# Shaping a minibinder against a flavin reductase-like protein

The target is a flavin reductase-like domain-containing protein, with this sequence: MRRVLGQYATGVCAVSTRVDDAPDGVPRHDAIAVNSFTSVSLRPPLVSMCLRDDSAFLQRLYTAGVWGVSFLADDARPLLRVLTARSDTRPPVESEAAWATGPHTGCLLLTDGPGTLECALHLTQPIGDHVLVVGRVLGATYRDRDPLLFHRGGFTAVAAPA

The starting binder is a minibinder of 64 residues: GFDATVTVNGKERDATILRKPLKGLDDQLVAVNIKGDKHPVIAYAPKDATKEEVVKAADAAANQ

In silico complex, binder last:
Amino acid sequence: MRRVLGQYATGVCAVSTRVDDAPDGVPRHDAIAVNSFTSVSLRPPLVSMCLRDDSAFLQRLYTAGVWGVSFLADDARPLLRVLTARSDTRPPVESEAAWATGPHTGCLLLTDGPGTLECALHLTQPIGDHVLVVGRVLGATYRDRDPLLFHRGGFTAVAAPA
Amino acid sequence: GFDATVTVNGKERDATILRKPLKGLDDQLVAVNIKGDKHPVIAYAPKDATKEEVVKAADAAANQ
């Protein structure tokens, strides 16, 4: 099944949330790479993703109630390496990209990728070994940038027009 | 947060309910943490909702 699913090309997102349980009251941040992002509805504006049911990011998301989505640009491989590293050994996510906090959520958003969304929890549904997470879109930005693509277990880019 | 019971498939279940106001909105996120479940049920209620009104919203969301 995994080889067949790899034939379906996707974009790649950084998804981010606040870590609201910091003892000094200053938000900390968590972020992971996701390729299961999907548009769900326009009215109301809903999006979804699927996260592993044992994801530490998912637990932080439940506490914060909000998250950011940033589509990765075609030059984002260094950031992707950080986002896919184990959280106990990875460098800070800020080390490989420029982030800013979103006005609706305070979650980190990439400032130079092709698009961002800010979301609040709408629905969660455990399904198999994942949780379907549906979010209500609170804000969105657009940039004319080419995306990073995931295809056949590897990362590639959109070809220039002929 | 506060403790309450919600009805799921005709059975009462113990839950812890957390309220989180959203900036610039008139409602609040209601996270319904049912005892024994790993993942919350999500509901919304007005920011000025009573505990009873929040439990009613939680109950409705838990049965969708």
């Amino acid at each position: 099944m995994r080889r067949v699913l790899g034939q379906y090309a996707t974009g790649v997102c950084a998804v981010s949330t606040r870590v609201d349980d910091a003892p000094d009251g200053v938000p900390r941040h968590d972020a992971i790479a996701v390729n299961s992002f999907t548009s769900v509805s326009l009215r109301p504006p809903l999006v979804s993703m699927c996260l592993r049911d044992d994801s530490a990011f998912l637990q932080r998301l439940y506490t914060a109630g909000v998250w950011g989505v940033s589509f990765l640009a075609d030059d984002a491989r260094p950031l992707l390496r950080v986002l896919t590293a184990r959280s106990d050994t990875r460098p800070p996510v800020e080390s490989e990209a420029a982030w800013a906090t979103g006005p609706h959520t305070g979650c980190l958003l990439l400032t130079d990728g092709p698009g961002t969304l800010e979301c609040a929890l709408h629905l969660t549904q455990p399904i198999g070994d994942h949780v379907l997470v549906v979010g209500r879109v609170l804000g969105a930005t657009y940039r004319d940038r080419d995306p990073l693509l995931f295809h056949r277990g590897g990362f590639t880019a959109v070809a220039a027009p002929a | 947060g506060f403790d309450a019971t919600v009805t799921v498939n005709g059975k009462e279940r113990d839950a812890t309910i957390l309220r989180k106001p959203l900036k610039g909105l008139d409602d609040q996120l209601v996270a319904v943490n049912i005892k024994g479940d790993k993942h919350p049920v999500i509901a919304y209620a007005p920011k000025d909702a009573t505990k009873e009104e929040v439990v009613k919203a939680a109950d409705a969301a838990a049965n969708q």

The site centers on a target strand running from A120 to T124. Around it lie a helical patch of Y62, T63 and A64, the strand residues R136 and L138, and a loop carrying H104. The target thus offers both nonpolar surface for packing and backbone groups for hydrogen bonding.

At the start, the binder's fourth strand and the loop before it lie along the central target strand, while binder K20 forms a salt bridge with target D20. Each mutant is made from the best design so far, the incumbent, and compared with it. Nothing here rests on binding measurements: every structure and every effect is a prediction.

## 1. K38D

What happens when K38D reverses a charge in the loop before the binder's fourth strand? Predicted binding is weaker, and the starting design remains the incumbent. K38 only grazes target Q59 and Y62, yet the mutant cannot be placed on the target with confidence. Such faint contacts do not explain the loss.

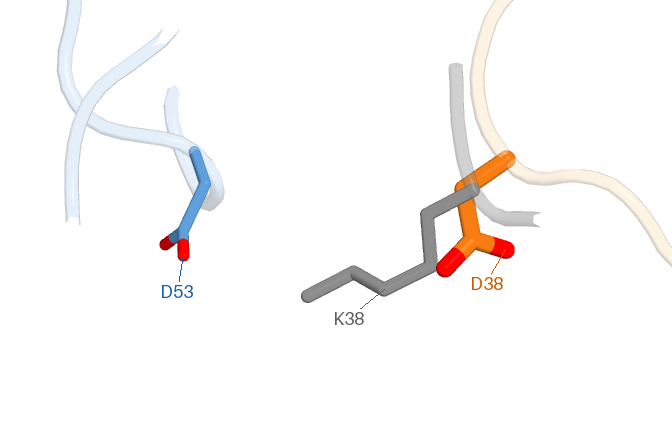
K38D and target D53, with the old side chain in gray, the new one in orange and the target in blue. The close-ups each come from a single predicted structure, whose polar contacts are dashed; a bond that most other predictions lack is treated as absent in the text.

## 2. L29V

How does L29V, a shorter side chain on the binder's third strand, fare? It brings a predicted gain and becomes the incumbent. Leucine rests against target G65 and L121, whereas valine only brushes these and A120. Elsewhere, binder L22 now reaches target L138, and the backbone of binder K23 forms hydrogen bonds with target H104. The smaller residue may let the neighboring loop settle closer.

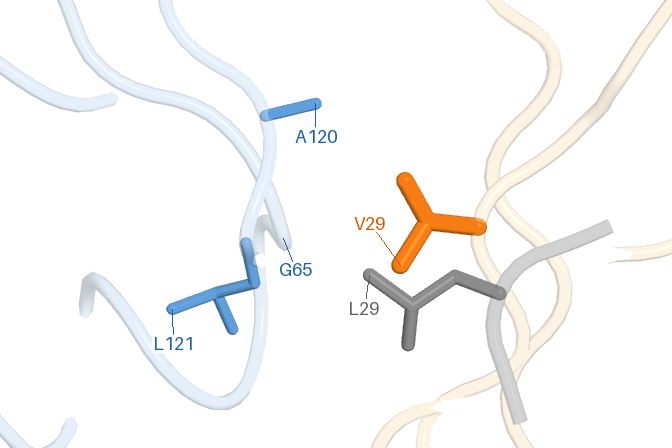
L29V beside target G65, A120 and L121.

## 3. I42Y

What does I42Y, an aromatic ring on the binder's fourth strand, do? The predicted effect is strongly negative, so I42 stays. Isoleucine fits against target L121 and H122, while the tyrosine mutant has no dependable bound arrangement. The middle of the interface probably suits a compact aliphatic group better than a long ring with a polar tip.

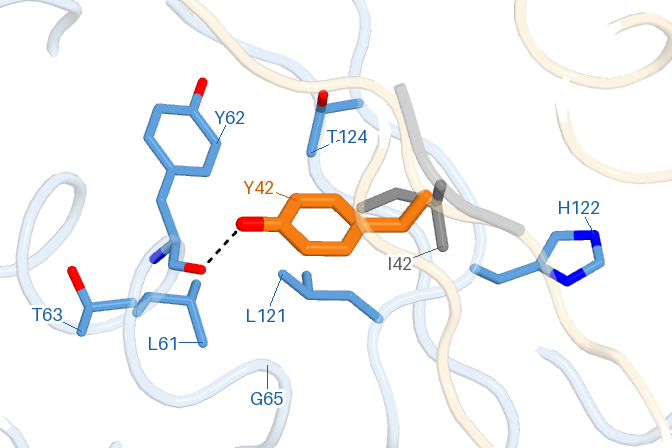
I42Y among target residues including Y62, L121, H122 and T124.

## 4. L22F

And a ring in the loop after the binder's second strand, L22F? This is a large predicted loss, and leucine is retained. L22 nestles against target A120 and L138, but with phenylalanine the binder's placement becomes uncertain. Both residues are hydrophobic, which points to size or shape as the difficulty.

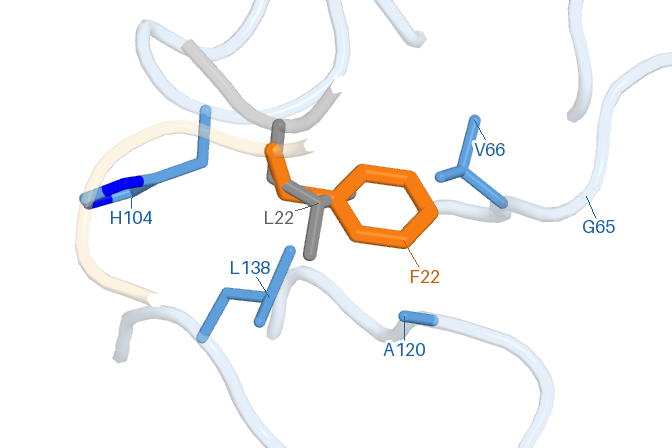
L22F with target V66, H104, A120 and L138.

## 5. L22I

What if L22I keeps the size and changes only the branching? Predicted binding is reduced, and the incumbent stands. Isoleucine still meets target L138 but gives up A120. Binder L25 also loses target L138, and binder K20 is no longer near the like charge of target R18, a relief that apparently does not compensate. Leucine, branching farther from the backbone, seems better shaped to span both partners.

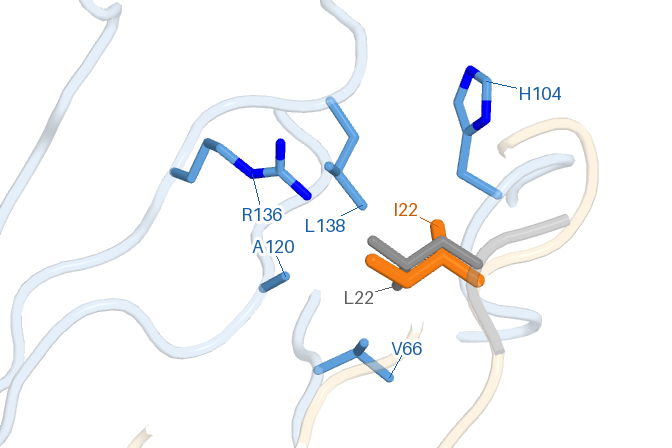
L22I near target V66, A120, R136 and L138.

## 6. H39Y

Back in the loop before the fourth strand, what comes of H39Y? Predicted binding is much weaker, and the mutation is dropped. Histidine hydrogen-bonds to target Y62 and lies against both it and P126. With tyrosine, no reliable complex emerges, perhaps because the longer side chain finds too little room there.

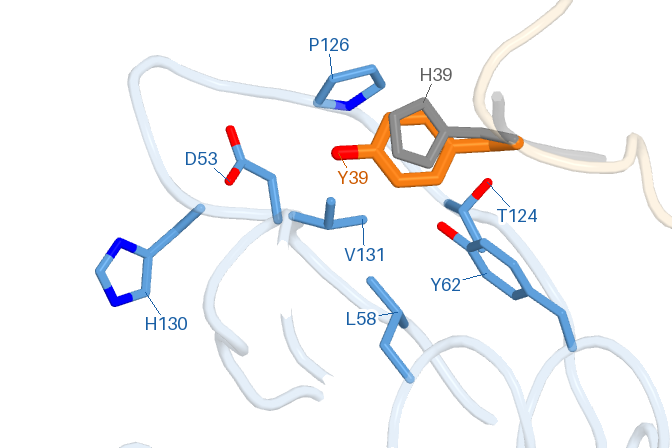
H39Y laid onto the earlier design's pose, with target D53, Y62, P126 and V131.

## 7. P40K

Next door, how does the binder take P40K? The mutation is predicted to weaken binding greatly, so proline stays. P40 leans on target Y62 while its backbone hydrogen-bonds to target T124; the lysine mutant cannot be positioned with any certainty. Lysine adds length, charge and flexibility at once, and this mutant alone cannot separate them.

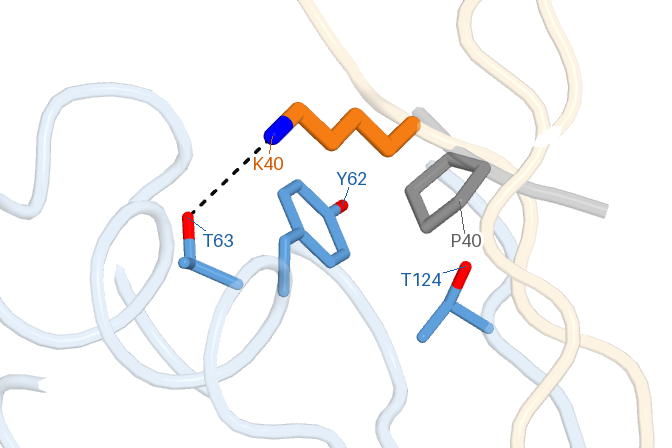
P40K alongside target Y62, T63 and T124.

## 8. P40S

What about a small, neutral residue at the same position, P40S? Again the predicted loss is large, and the incumbent holds. No trustworthy binding mode replaces the one in which proline meets target Y62 and T124. Since two very different substitutes fare alike, the likely cause is the missing proline ring, which both stiffens the loop and offers a nonpolar face to tyrosine.

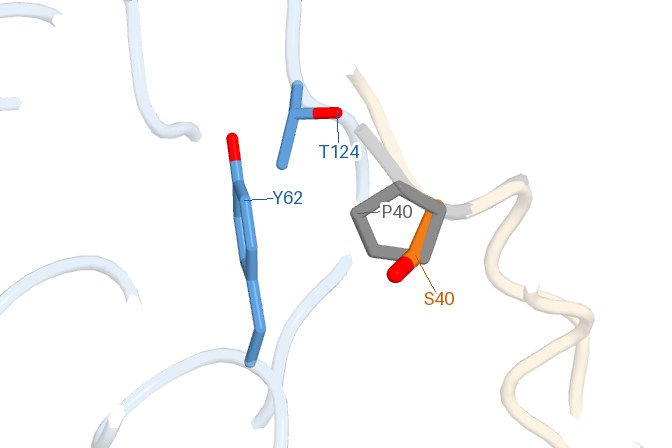
P40S superimposed on the earlier design's pose, with target Y62 and T124.

## 9. Y44I

Farther along the binder's fourth strand, what does Y44I do? The predicted effect is negative, and tyrosine is kept. Y44 hydrogen-bonds to the backbone of target L121 and presses against L121 and R136. Isoleucine cannot make that bond and only skims target L121 and H122.

Binder H39 picks up target D53 and V131, and binder I42 picks up target T124. However, binder L22 loses target L138, binder K23 loses its bond to the backbone of target H104, and binder K20 leaves the vicinity of target R18. The pattern suggests that the binder tips toward one end of the site.

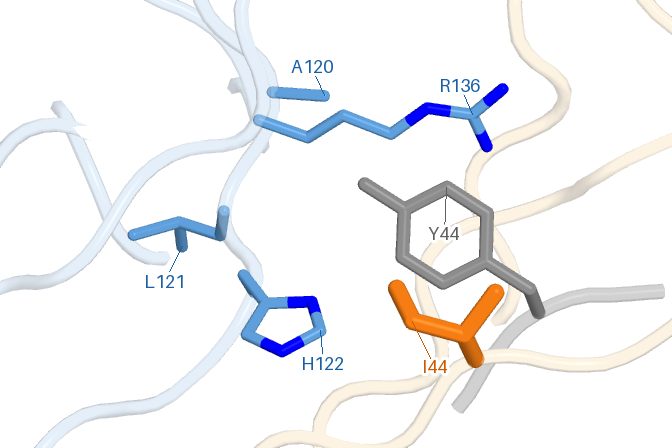
Y44I opposite target A120, L121, H122 and R136.

## 10. L22Y

Returning to binder position 22, where does L22Y lead? Predicted binding is sharply reduced, and L22 remains. Leucine's packing against target A120 and L138 gives way to a complex too uncertain to interpret. Taken with phenylalanine and isoleucine, this suggests a recess that matches leucine and is too tight for a ring.

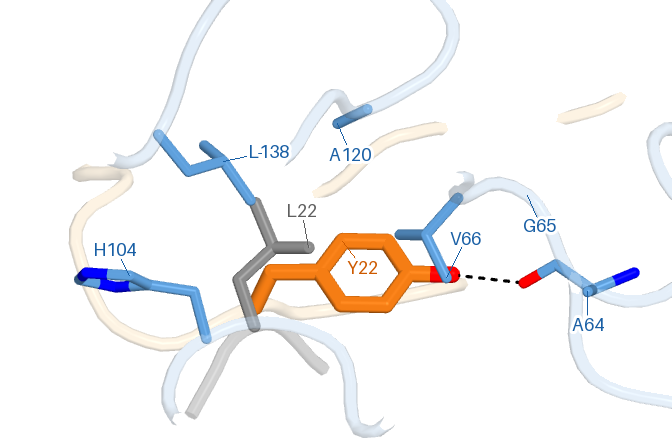
L22Y amid target G65, V66, H104, A120 and L138.

## 11. L25F

Three residues along the same loop, what is the effect of L25F? It is a large predicted gain, and this mutant takes over as incumbent. Leucine touches target H104 and L138; phenylalanine keeps both and adds target R136. A flat ring can lie against histidine, arginine and leucine side chains alike, which may be why it suits this patch.

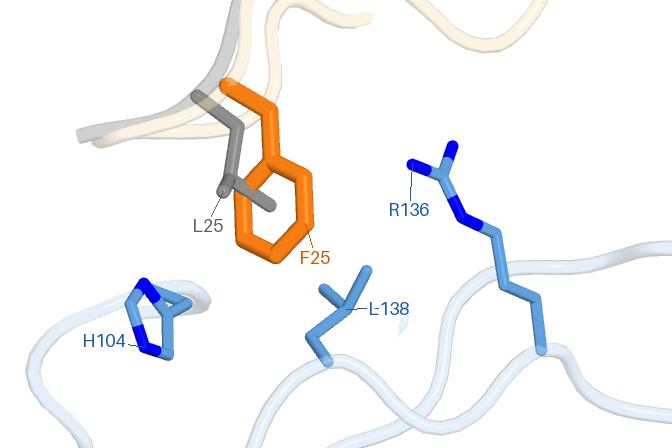
L25F with target H104, R136 and L138.

## 12. A31I

What follows when A31I enlarges a side chain on the binder's third strand? Predicted binding is improved, and I31 joins V29 and F25 in the incumbent. Alanine makes no lasting contact, while isoleucine lightly touches the target from Y62 to G65. Binder L18 also comes to rest on target T63. The added bulk plausibly fills a gap beside the helix, though the benefit may be partly indirect.

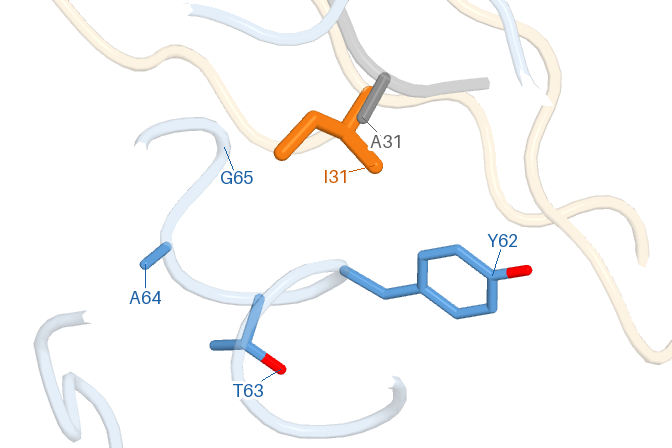
A31I facing target Y62, T63, A64 and G65.

## 13. H39S

How does binder position 39 respond to a small residue, H39S? Predicted binding is essentially unchanged, so the incumbent keeps histidine. Serine still sits against target Y62 and P126 but lacks the hydrogen bond to Y62. That bond therefore appears dispensable, and the contrast with tyrosine fits a limit on size.

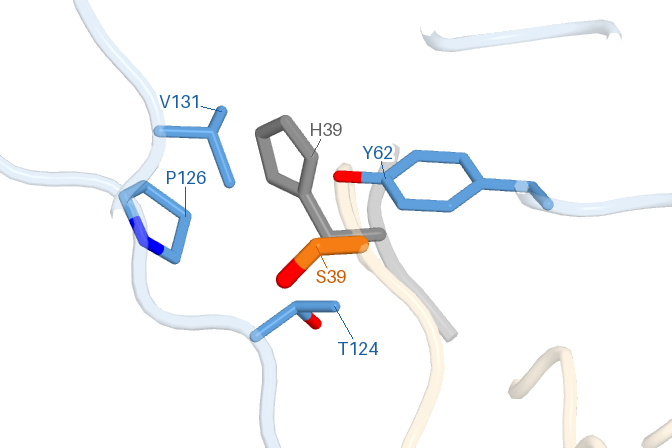
H39S near target Y62, T124, P126 and V131.

## 14. I42H

At binder position 42, what does the smaller ring of I42H bring? It brings a predicted loss, and isoleucine stays. Histidine keeps target L121 and H122, adds L123 and hydrogen-bonds to the H122 backbone, but the bond from binder P40 to target T124 disappears. That loss, or the cost of burying a polar ring, may outweigh the additions. More contacts need not mean a better design.

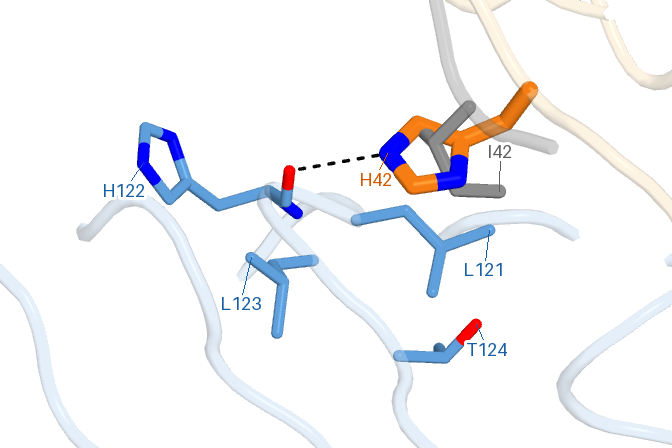
I42H along target L121, H122, L123 and T124.

## 15. K23S

What happens when K23S removes a charge from the loop carrying binder F25? The predicted effect is about neutral, and the mutation is not adopted. Serine preserves the packing and backbone hydrogen bonds with target H104 and adds a bond to the backbone of target P103. The new bond may do little more than replace one with water.

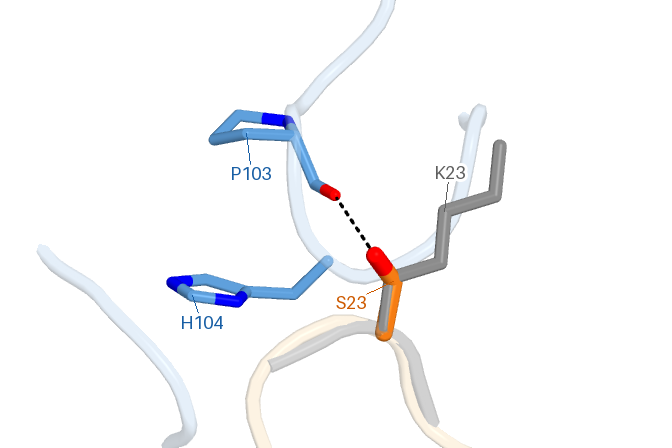
K23S beside target P103 and H104.

## 16. F25Y

What does a hydroxyl on the binder's ring, F25Y, change? Predicted binding stays about the same, and phenylalanine is carried forward. Tyrosine covers target H104, R136 and L138 just as phenylalanine does, and also hydrogen-bonds to the L138 backbone. The ring they share seems to supply the benefit.

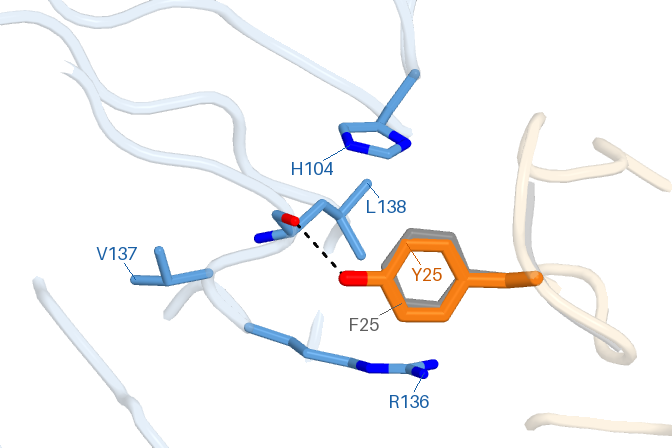
F25Y with target H104, R136, V137 and L138.

## 17. K23R

And if K23R exchanges one positive side chain for another? There is no appreciable predicted gain or loss, so lysine remains. Arginine makes the same contacts with target H104, while binder I42 gains target L123. Lysine, serine and arginine all perform similarly, suggesting that this position works mainly through its backbone.

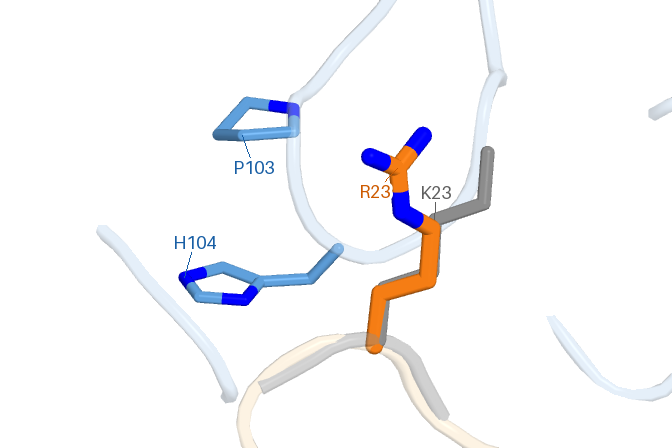
K23R next to target P103 and H104.

## 18. F25A

What results when F25A trims the binder's ring to a methyl group? Predicted binding is weaker, and the incumbent keeps F25. Phenylalanine spans target H104, R136 and L138, whereas alanine holds no consistent contact with the target. This supports the inference that the patch favors an aromatic face.

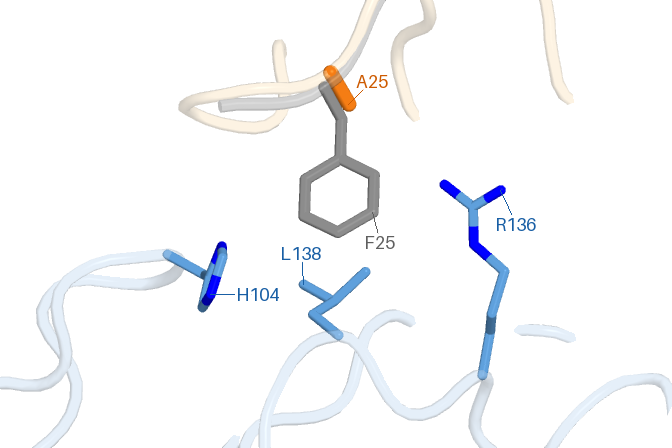
F25A across from target H104, R136 and L138.

## What the target wants from a binder

The best design overall combines L25F, L29V and A31I, and its sequence is: GFDATVTVNGKERDATILRKPLKGFDDQVVIVNIKGDKHPVIAYAPKDATKEEVVKAADAAANQ

Its predicted binding is much stronger than that of the starting design, and its interface is modelled with confidence.

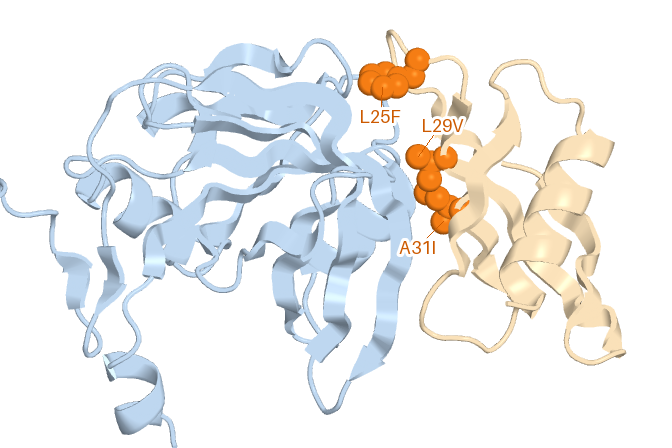
The whole final complex, with the target in pale blue, the binder in pale orange and the side chains that differ from the start as orange spheres.

Along the central target strand, the predictions favor three binder residues: proline at 40, against target Y62 and bonded through its backbone to T124; compact, nonpolar isoleucine at 42, against target L121 and H122; and tyrosine at 44, reaching the backbone of target L121. Around target L138, they favor leucine at binder position 22 and an aromatic ring, phenylalanine or tyrosine, at 25. On the binder's third strand, they prefer the smaller valine at 29 and the larger isoleucine at 31.

Binder position 23 accepts lysine, serine or arginine, each keeping the backbone bonds to target H104, and position 39 accepts histidine or serine. The final model also has salt bridges from binder K20 to target D20 and from binder D27 to target R136, though no mutant tests their worth.

The predictions disfavor rings at binder positions 22 and 42, isoleucine at 22 or 44, alanine at 25, aspartate at 38, tyrosine at 39 and the loss of proline at 40. On the whole, they reward nonpolar side chains fitted to each part of this surface more than they reward extra hydrogen bonds.